# Editing a nanobody against MsrB

The target was peptide methionine sulfoxide reductase MsrB.

Target sequence: MKSKLSFSKTEEEWRAELTSEQYAILREHGTERPFSGALLYENREGEYCCGGCGAPLFPAATKFDAGCGWPSFYQAVPNAIRYLEDRSHGMVRTEIRCAQCDGHLGHVFNDGPMPTGQRYCVNSLSMTFIARDGTATKG

Starting nanobody, numbered sequentially along the chain: EVQLVESGGGLVQPGRSLTLSCAASGFLSLYNLVGWYRQAPGKQRELVAAIVEGKTRYADSVKGRFTISRDNAKNSIYLQMNSLRPEDTALYYCAAMKSYSRMLYWGQGTQVTVSS

Structure prediction before any mutation:
């Protein structure tokens, strides 16, 4: 059903609305440097949303310190994530994208904590954090 | 794919020291994140110490007592653990990662037990 792509923008629209750093991550599939992200040590209650389209992606309660230098989560909001095989660099990894706008988020691995065993390793620049009081913090 | 093998664990009394070593297969210089993690029974694995692009990071509970180092020529990562406490008892894992991949490679772990 194609209506699941209810959010659509041209790349020109994305460039106008996103910072160049956000665009490099979300649209050009870049990876931010480790320990550089504004949301890395964000610990407030709230929700991590797609930096492109605003869709909820990860509850703050699922965030954990993986020590790897990027925001990490053990569980996503149901149906929020699109999963793709990534065979780049001679490796097999699972890329994660926002299911609504197809923005690149990062990768997921099976070395995470209980209860899921998963580690969603996500670029801070691909997200906006919305605190319980509604305050937004760009990643 | 790098393989990591930890050694140096054991049973020690509180206040004593241990040095953990981690031998890496291949060229450790290709890995711009190396670290030590630990997991106590019934708890989640937690970061102890890491070197990322030449900068060190320590868990608050070990600052001032533990020191991480790496020797790329010997393909080795070390954790010097001083002033050990019973709370440091855990299985200690070595880990390495290239930043572009975000894939962590893990050793099998070495047990450290601190008990009087």
């Amino acid at each position: 059903m194609k209506s699941k792509l209810s959010f659509s923008k041209t790349e020109e629209e994305w460039r106008a609305e996103l910072t160049s750093e956000q665009y490099a991550i979300l649209r050009e599939h870049g990876t931010e440097r480790p320990f550089s992200g504004a949301l890395l040590y964000e610990n407030r209650e709230g929700e991590y949303c797609c930096g492109g389209c605003g869709a909820p992606l990860f509850p703050a309660a699922t965030k954990f310190d993986a020590g790897c230098g990027w925001p990490s989560f053990y569980q996503a909001v149901p149906n929020a994530i699109r999963y793709l095989e990534d065979r780049s660099h001679g490796m097999v990894r699972t890329e994660i994208r926002c299911a609504q706008c197809d923005g690149h988020l990062g990768h997921v691995f099976n070395d995470g904590p209980m209860p899921t065993g998963q580690r969603y390793c996500v670029n801070s620049l691909s997200m906006t954090f919305i605190a319980r009081d509604g305050t937004a913090t760009k990643g | 794919e790098v393989q990591l093998v930890e050694s140096g664990g054991g049973l020690v009394q509180p206040g004593r020291s241990l040095t953990l070593s981690c031998a890496a297969s291949g060229f450790l210089s290709l890995y711009n994140l190396v670290g030590w993690y630990r997991q106590a029974p019934g708890k989640q694995r937690e970061l102890v110490a890491a070197i990322v692009e030449g900068k060190t990071r320590y868990a608050d509970s070990v600052k001032g007592r533990f020191t991480i180092s790496r020797d790329n020529a010997k393909n080795s990562i070390y954790l010097q653990m001083n002033s050990l406490r019973p709370e440091d008892t855990a299985l200690y894992y070595c880990a390495a990662m290239k930043s572009y991949s975000r894939m962590l490679y893990w050793g099998q772990g070495t047990q450290v037990t601190v008990s009087s």

Every structure and effect described here was computed rather than measured.

## Mutant 1: R57S

Predicted affinity after R57S, in CDR2, was severely compromised relative to the starting design, which served as the reference. The binder's Arg57 had rested against the target's Phe35 and hydrogen-bonded to its Tyr41. Serine is probably too short to reach either, although the mutant could not be placed reliably on the target.

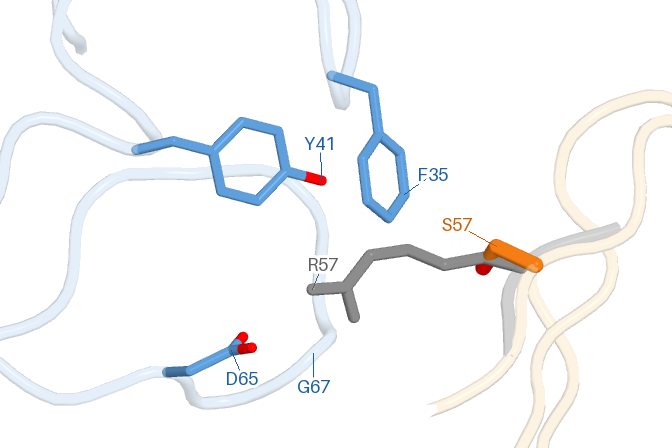
R57S overlaid on the reference pose near target Phe35 and Tyr41, with the old side chain gray, the new one orange and target residues blue. Here and below, any dashes link polar atoms that lie close in one sampled model; some don't hold up in repeat predictions, and the text doesn't count them.

## Mutant 2: R57K and R102W

The mutant combining R57K in CDR2 with R102W in CDR3 was predicted to be a far worse binder than the reference. The binder's Arg102 had lain against target Trp70, Phe109 and Cys121, with hydrogen bonds that included one to Asn123. No dependable complex emerged. Tryptophan may have been too bulky, or lysine a poor substitute beside target Phe35, but the effects could not be separated.

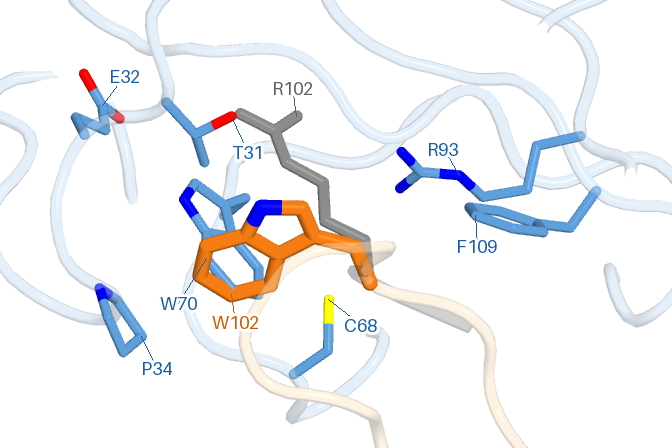
R102W overlaid on the reference pose near target Trp70, Arg93 and Phe109.

## Mutant 3: R57M

For modelled binding, R57M was highly detrimental. Methionine retains much of arginine's length but lacks the flat, charged guanidinium group, which suits aromatic neighbours such as target Phe35 and Tyr41. Length alone therefore seemed insufficient, though the mutant's position was too uncertain to confirm this.

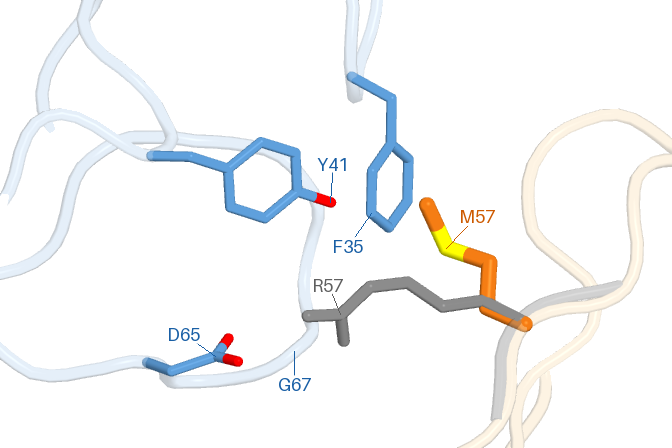
R57M superimposed on the reference pose beside target Phe35 and Tyr41.

## Mutant 4: S101T

Predicted binding improved after S101T in CDR3, and this mutant became the reference. Like serine, threonine touched target Met91 and hydrogen-bonded through its backbone to target Arg93. Elsewhere, binder Met97 lost contact with target Cys68, and binder Tyr100 lost its links to target His89 and Arg93. These contacts did not explain the gain.

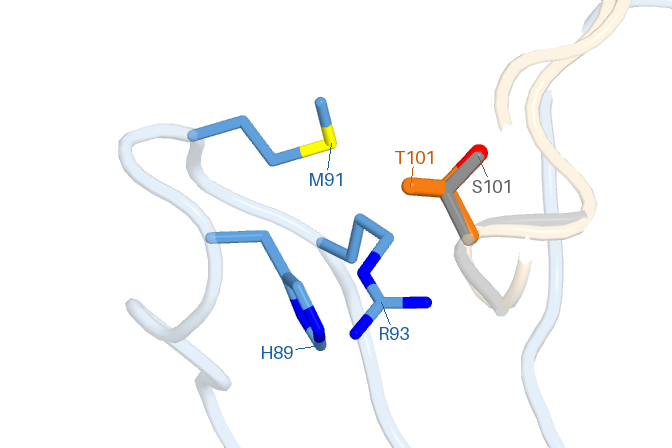
S101T beside target His89, Met91 and Arg93.

## Mutant 5: R57S

With R57S, now made alongside Thr101, the binder was expected to bind far less tightly. Arg57 had still engaged target Phe35 and Tyr41 in the reference, and shortening it again left no trustworthy complex. The altered CDR3 apparently could not compensate.

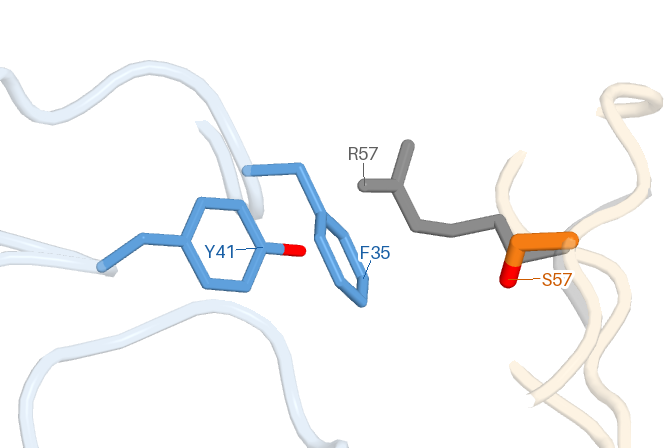
R57S overlaid on the reference pose, with target Phe35 and Tyr41.

## Mutant 6: N32L and T101S

The mutant carrying N32L and T101S was predicted to bind better and became the reference. In CDR1, Asn32 had lacked a consistent partner, whereas Leu32 met the nonpolar ring of target Pro34, as binder Tyr100 now also did. The restored Ser101 kept the contacts with target Met91 and Arg93. Because this mutant differed from the start only by N32L, its advantage over the start belonged to leucine, plausibly through better coverage of the proline.

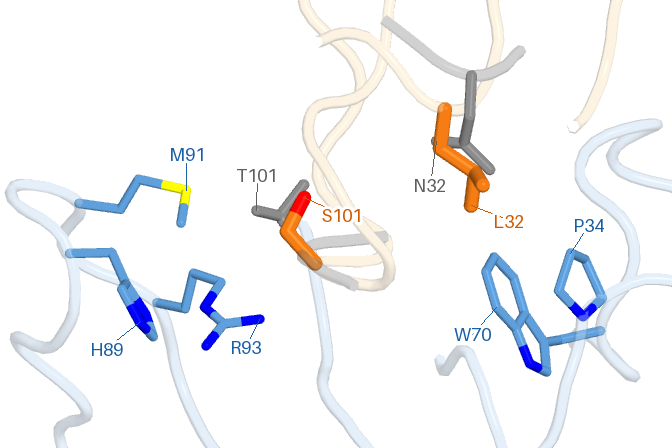
N32L and T101S with target Pro34, Trp70, Met91 and Arg93.

## Mutant 7: L104H and Y105D

Computed affinity was greatly compromised by L104H with Y105D, at the end of CDR3. Binder Leu104 had leaned on target Arg119, while Tyr105 had only grazed target Met91. The mutant had no reliable placement. More polar side chains may have weakened packing or unsettled the loop, but neither edit could be blamed individually.

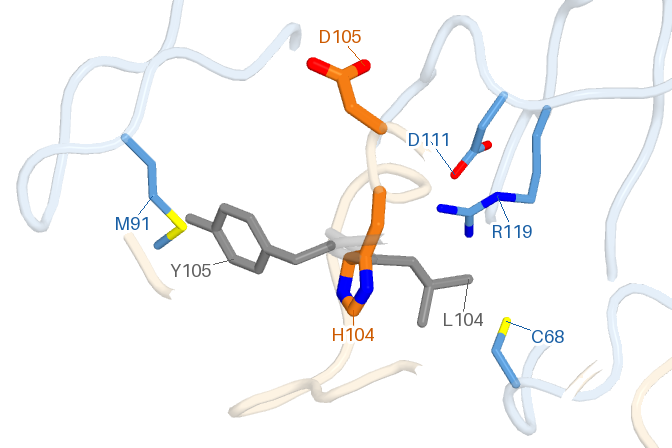
L104H and Y105D overlaid on the reference pose near target Met91, Asp111 and Arg119.

## Mutant 8: R102M

The R102M mutant was modelled as a far better binder than the reference and replaced it. In the outgoing reference, Arg102 had contacted target Thr31, Trp70, Gly106, Phe109 and Cys121 and hydrogen-bonded to His107 and Asn123. Methionine gave up Thr31 and those hydrogen bonds, but kept the other packing and a backbone hydrogen bond to target Arg119. Neighbouring Met103 lost contact with target Met91.

This largely nonpolar pocket probably accommodated a flexible, neutral chain more readily than a charge, which is costly to remove from water.

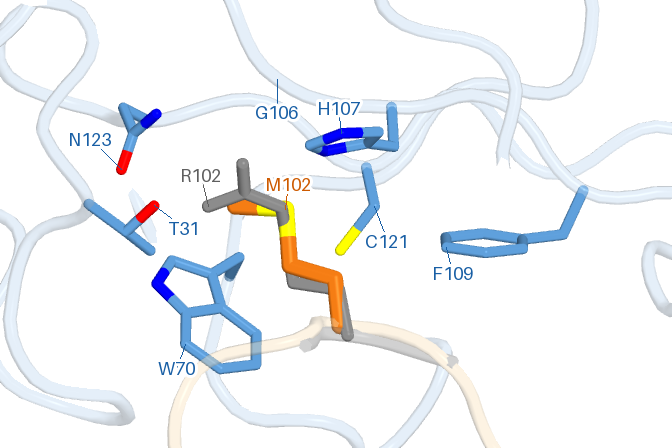
R102M among target Trp70, Gly106, His107, Phe109, Cys121 and Asn123.

## Mutant 9: S101R

As far as predicted binding went, S101R was strongly detrimental. Arginine preserved serine's contacts, added packing against target His89 and Arg93, and hydrogen-bonded to His89. Binder Arg57 also regained a hydrogen bond to target Tyr41. However, binder Leu32 and Tyr37 lost their packing against target Pro34 and Gly67, respectively. A large cation beside Arg93 may have shifted the binder, so that local gains came at a cost elsewhere.

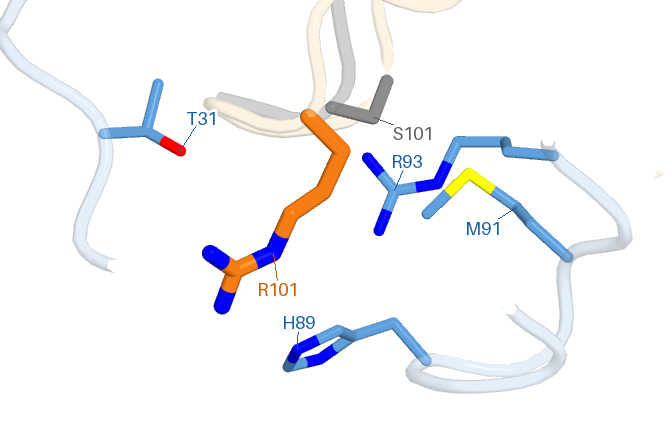
S101R beside target His89, Met91 and Arg93.

## Mutant 10: S101G

Modelled binding deteriorated sharply after S101G, and no convincing complex was found. Glycine removed the side chain that had touched target Met91. Its flexibility may also have loosened the stretch of backbone that bonded to target Arg93.

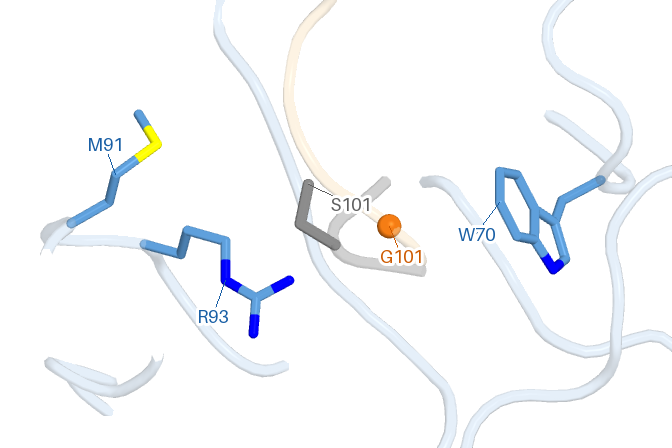
S101G with target Trp70, Met91 and Arg93.

## Mutant 11: S101D and M102K

With S101D and M102K, the binder was expected to bind much less tightly. Asp101 added packing against target Arg93, while Lys102 gained a hydrogen bond to target Asn123 and lost contact with Gly106. In the framework, Tyr37 moved its hydrogen bond from target Gly67 to Ala66, and Arg45 lost its bond to target Asp111. Returning a charge to the pocket was a plausible cause, but the aspartate could also have contributed.

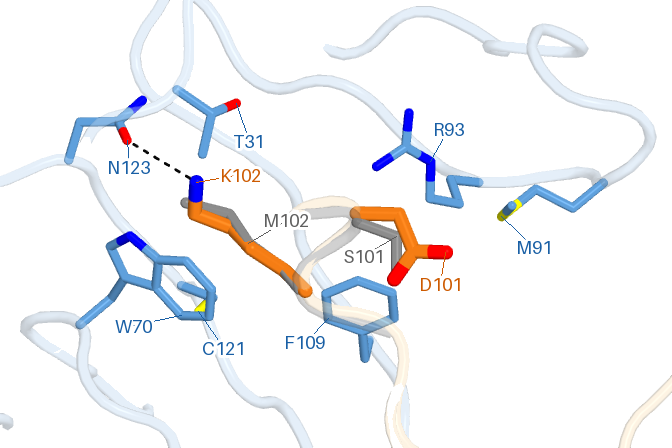
S101D and M102K among target Trp70, Met91, Arg93, Phe109 and Asn123.

## Mutant 12: M103I

The M103I mutant was predicted to bind far worse. In CDR3, Met103 had lain against target Arg93 and Phe109. Isoleucine is also hydrophobic, but it is shorter and branches near the backbone, so it may have fitted poorly. No reliable structure was available to check this.

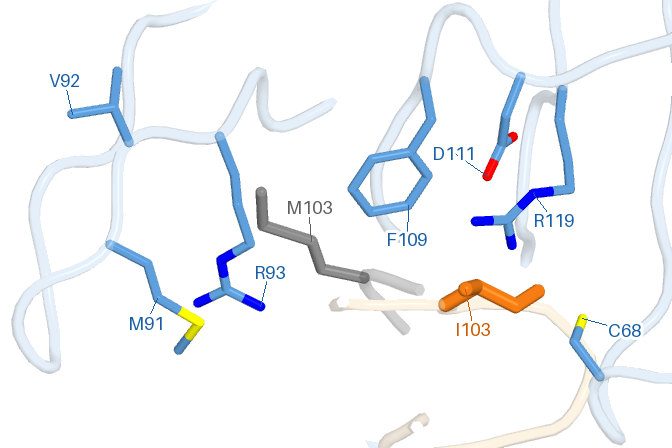
M103I superimposed on the reference pose near target Arg93 and Phe109.

## Mutant 13: M102A

Predicted affinity was heavily compromised by M102A. Alanine kept the backbone hydrogen bond to target Arg119 but lost the packing against Trp70, Gly106, Phe109 and Cys121. A new contact between binder Tyr100 and target Trp70 did not make up the difference. The pocket apparently needed to be filled, and neutrality alone was not enough.

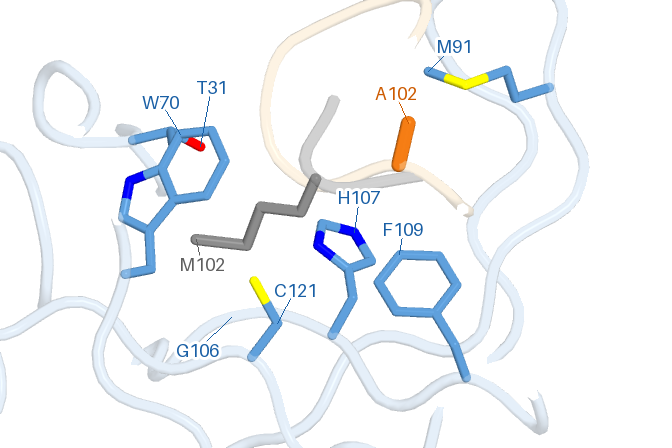
M102A among target Trp70, Gly106, Phe109 and Cys121.

## Mutant 14: L33G

The L33G mutant, edited in CDR1, was computed to be a much worse binder than the reference. Leu33 had only brushed target Phe35 and Cys68, yet without it the nanobody sat differently, with Gly33 just reaching target Met114. The leucine may have mattered mainly as a support for the binder's own loops.

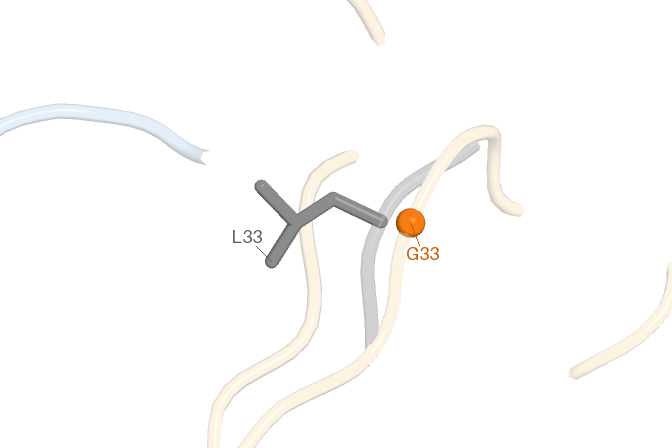
L33G, with the reference binder overlaid on the new pose.

## Mutant 15: M103E and L104I

Together, M103E and L104I were detrimental to predicted binding. Glu103 kept contact with target Phe109 but lost Arg93, forming no salt bridge despite their opposite charges. Ile104 settled against target Arg119, which Leu104 had only skimmed in this reference. Losing methionine's nonpolar surface may have outweighed that contact, although neither edit was tested alone.

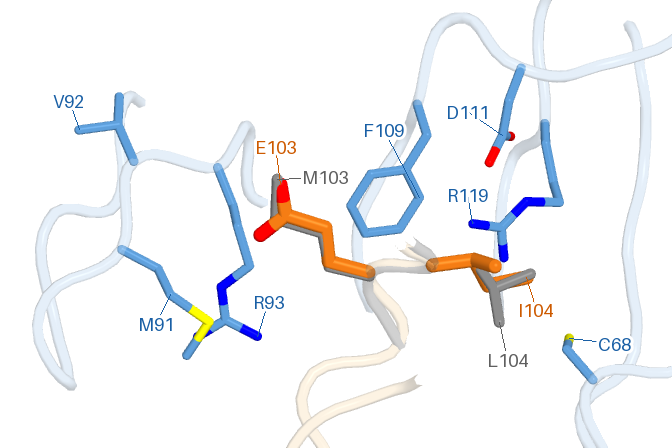
M103E and L104I near target Arg93, Phe109 and Arg119.

## The final design and what the target favors

The best design was mutant 8, which carried N32L and R102M and was predicted to bind far better than the start.

Final sequence: EVQLVESGGGLVQPGRSLTLSCAASGFLSLYLLVGWYRQAPGKQRELVAAIVEGKTRYADSVKGRFTISRDNAKNSIYLQMNSLRPEDTALYYCAAMKSYSMMLYWGQGTQVTVSS

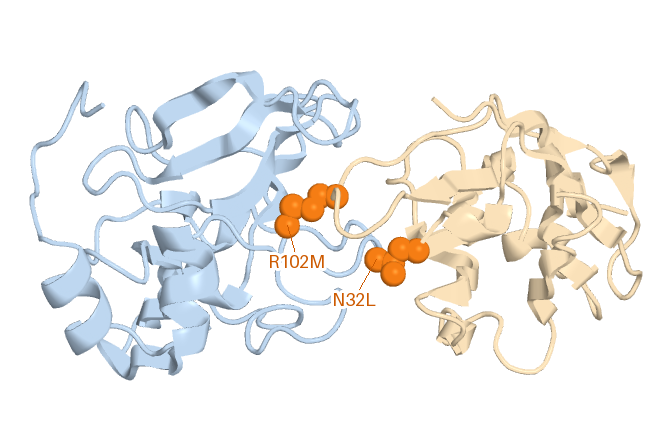
The final complex, with the target pale blue, the binder pale orange and the side chains from N32L and R102M as orange spheres.

The predictions favored an interface centred on CDR3. Binder position 102 did best with a long, neutral methionine against target Trp70, Gly106, Phe109 and Cys121. Position 103 favored unbranched methionine against target Arg93 and Phe109, and position 101 a small hydroxyl-bearing residue, serine or threonine, beside target Met91.

Outside CDR3, they favored leucine at 32 against target Pro34, arginine at 57 against target Phe35, and retention of Leu33. Other contacts in the final model went untested, including a salt bridge from binder Glu53 to target Arg33 and framework hydrogen bonds to target Gly67 and Asp111.

The predictions argued against replacing Arg57, placing glycine at 33 or 101, arginine at 101 or isoleucine at 103, and leaving the pocket around 102 empty or charged. The evidence against tryptophan at 102, aspartate at 101 and polar residues at 103 to 105 was less direct, because it came only from paired edits.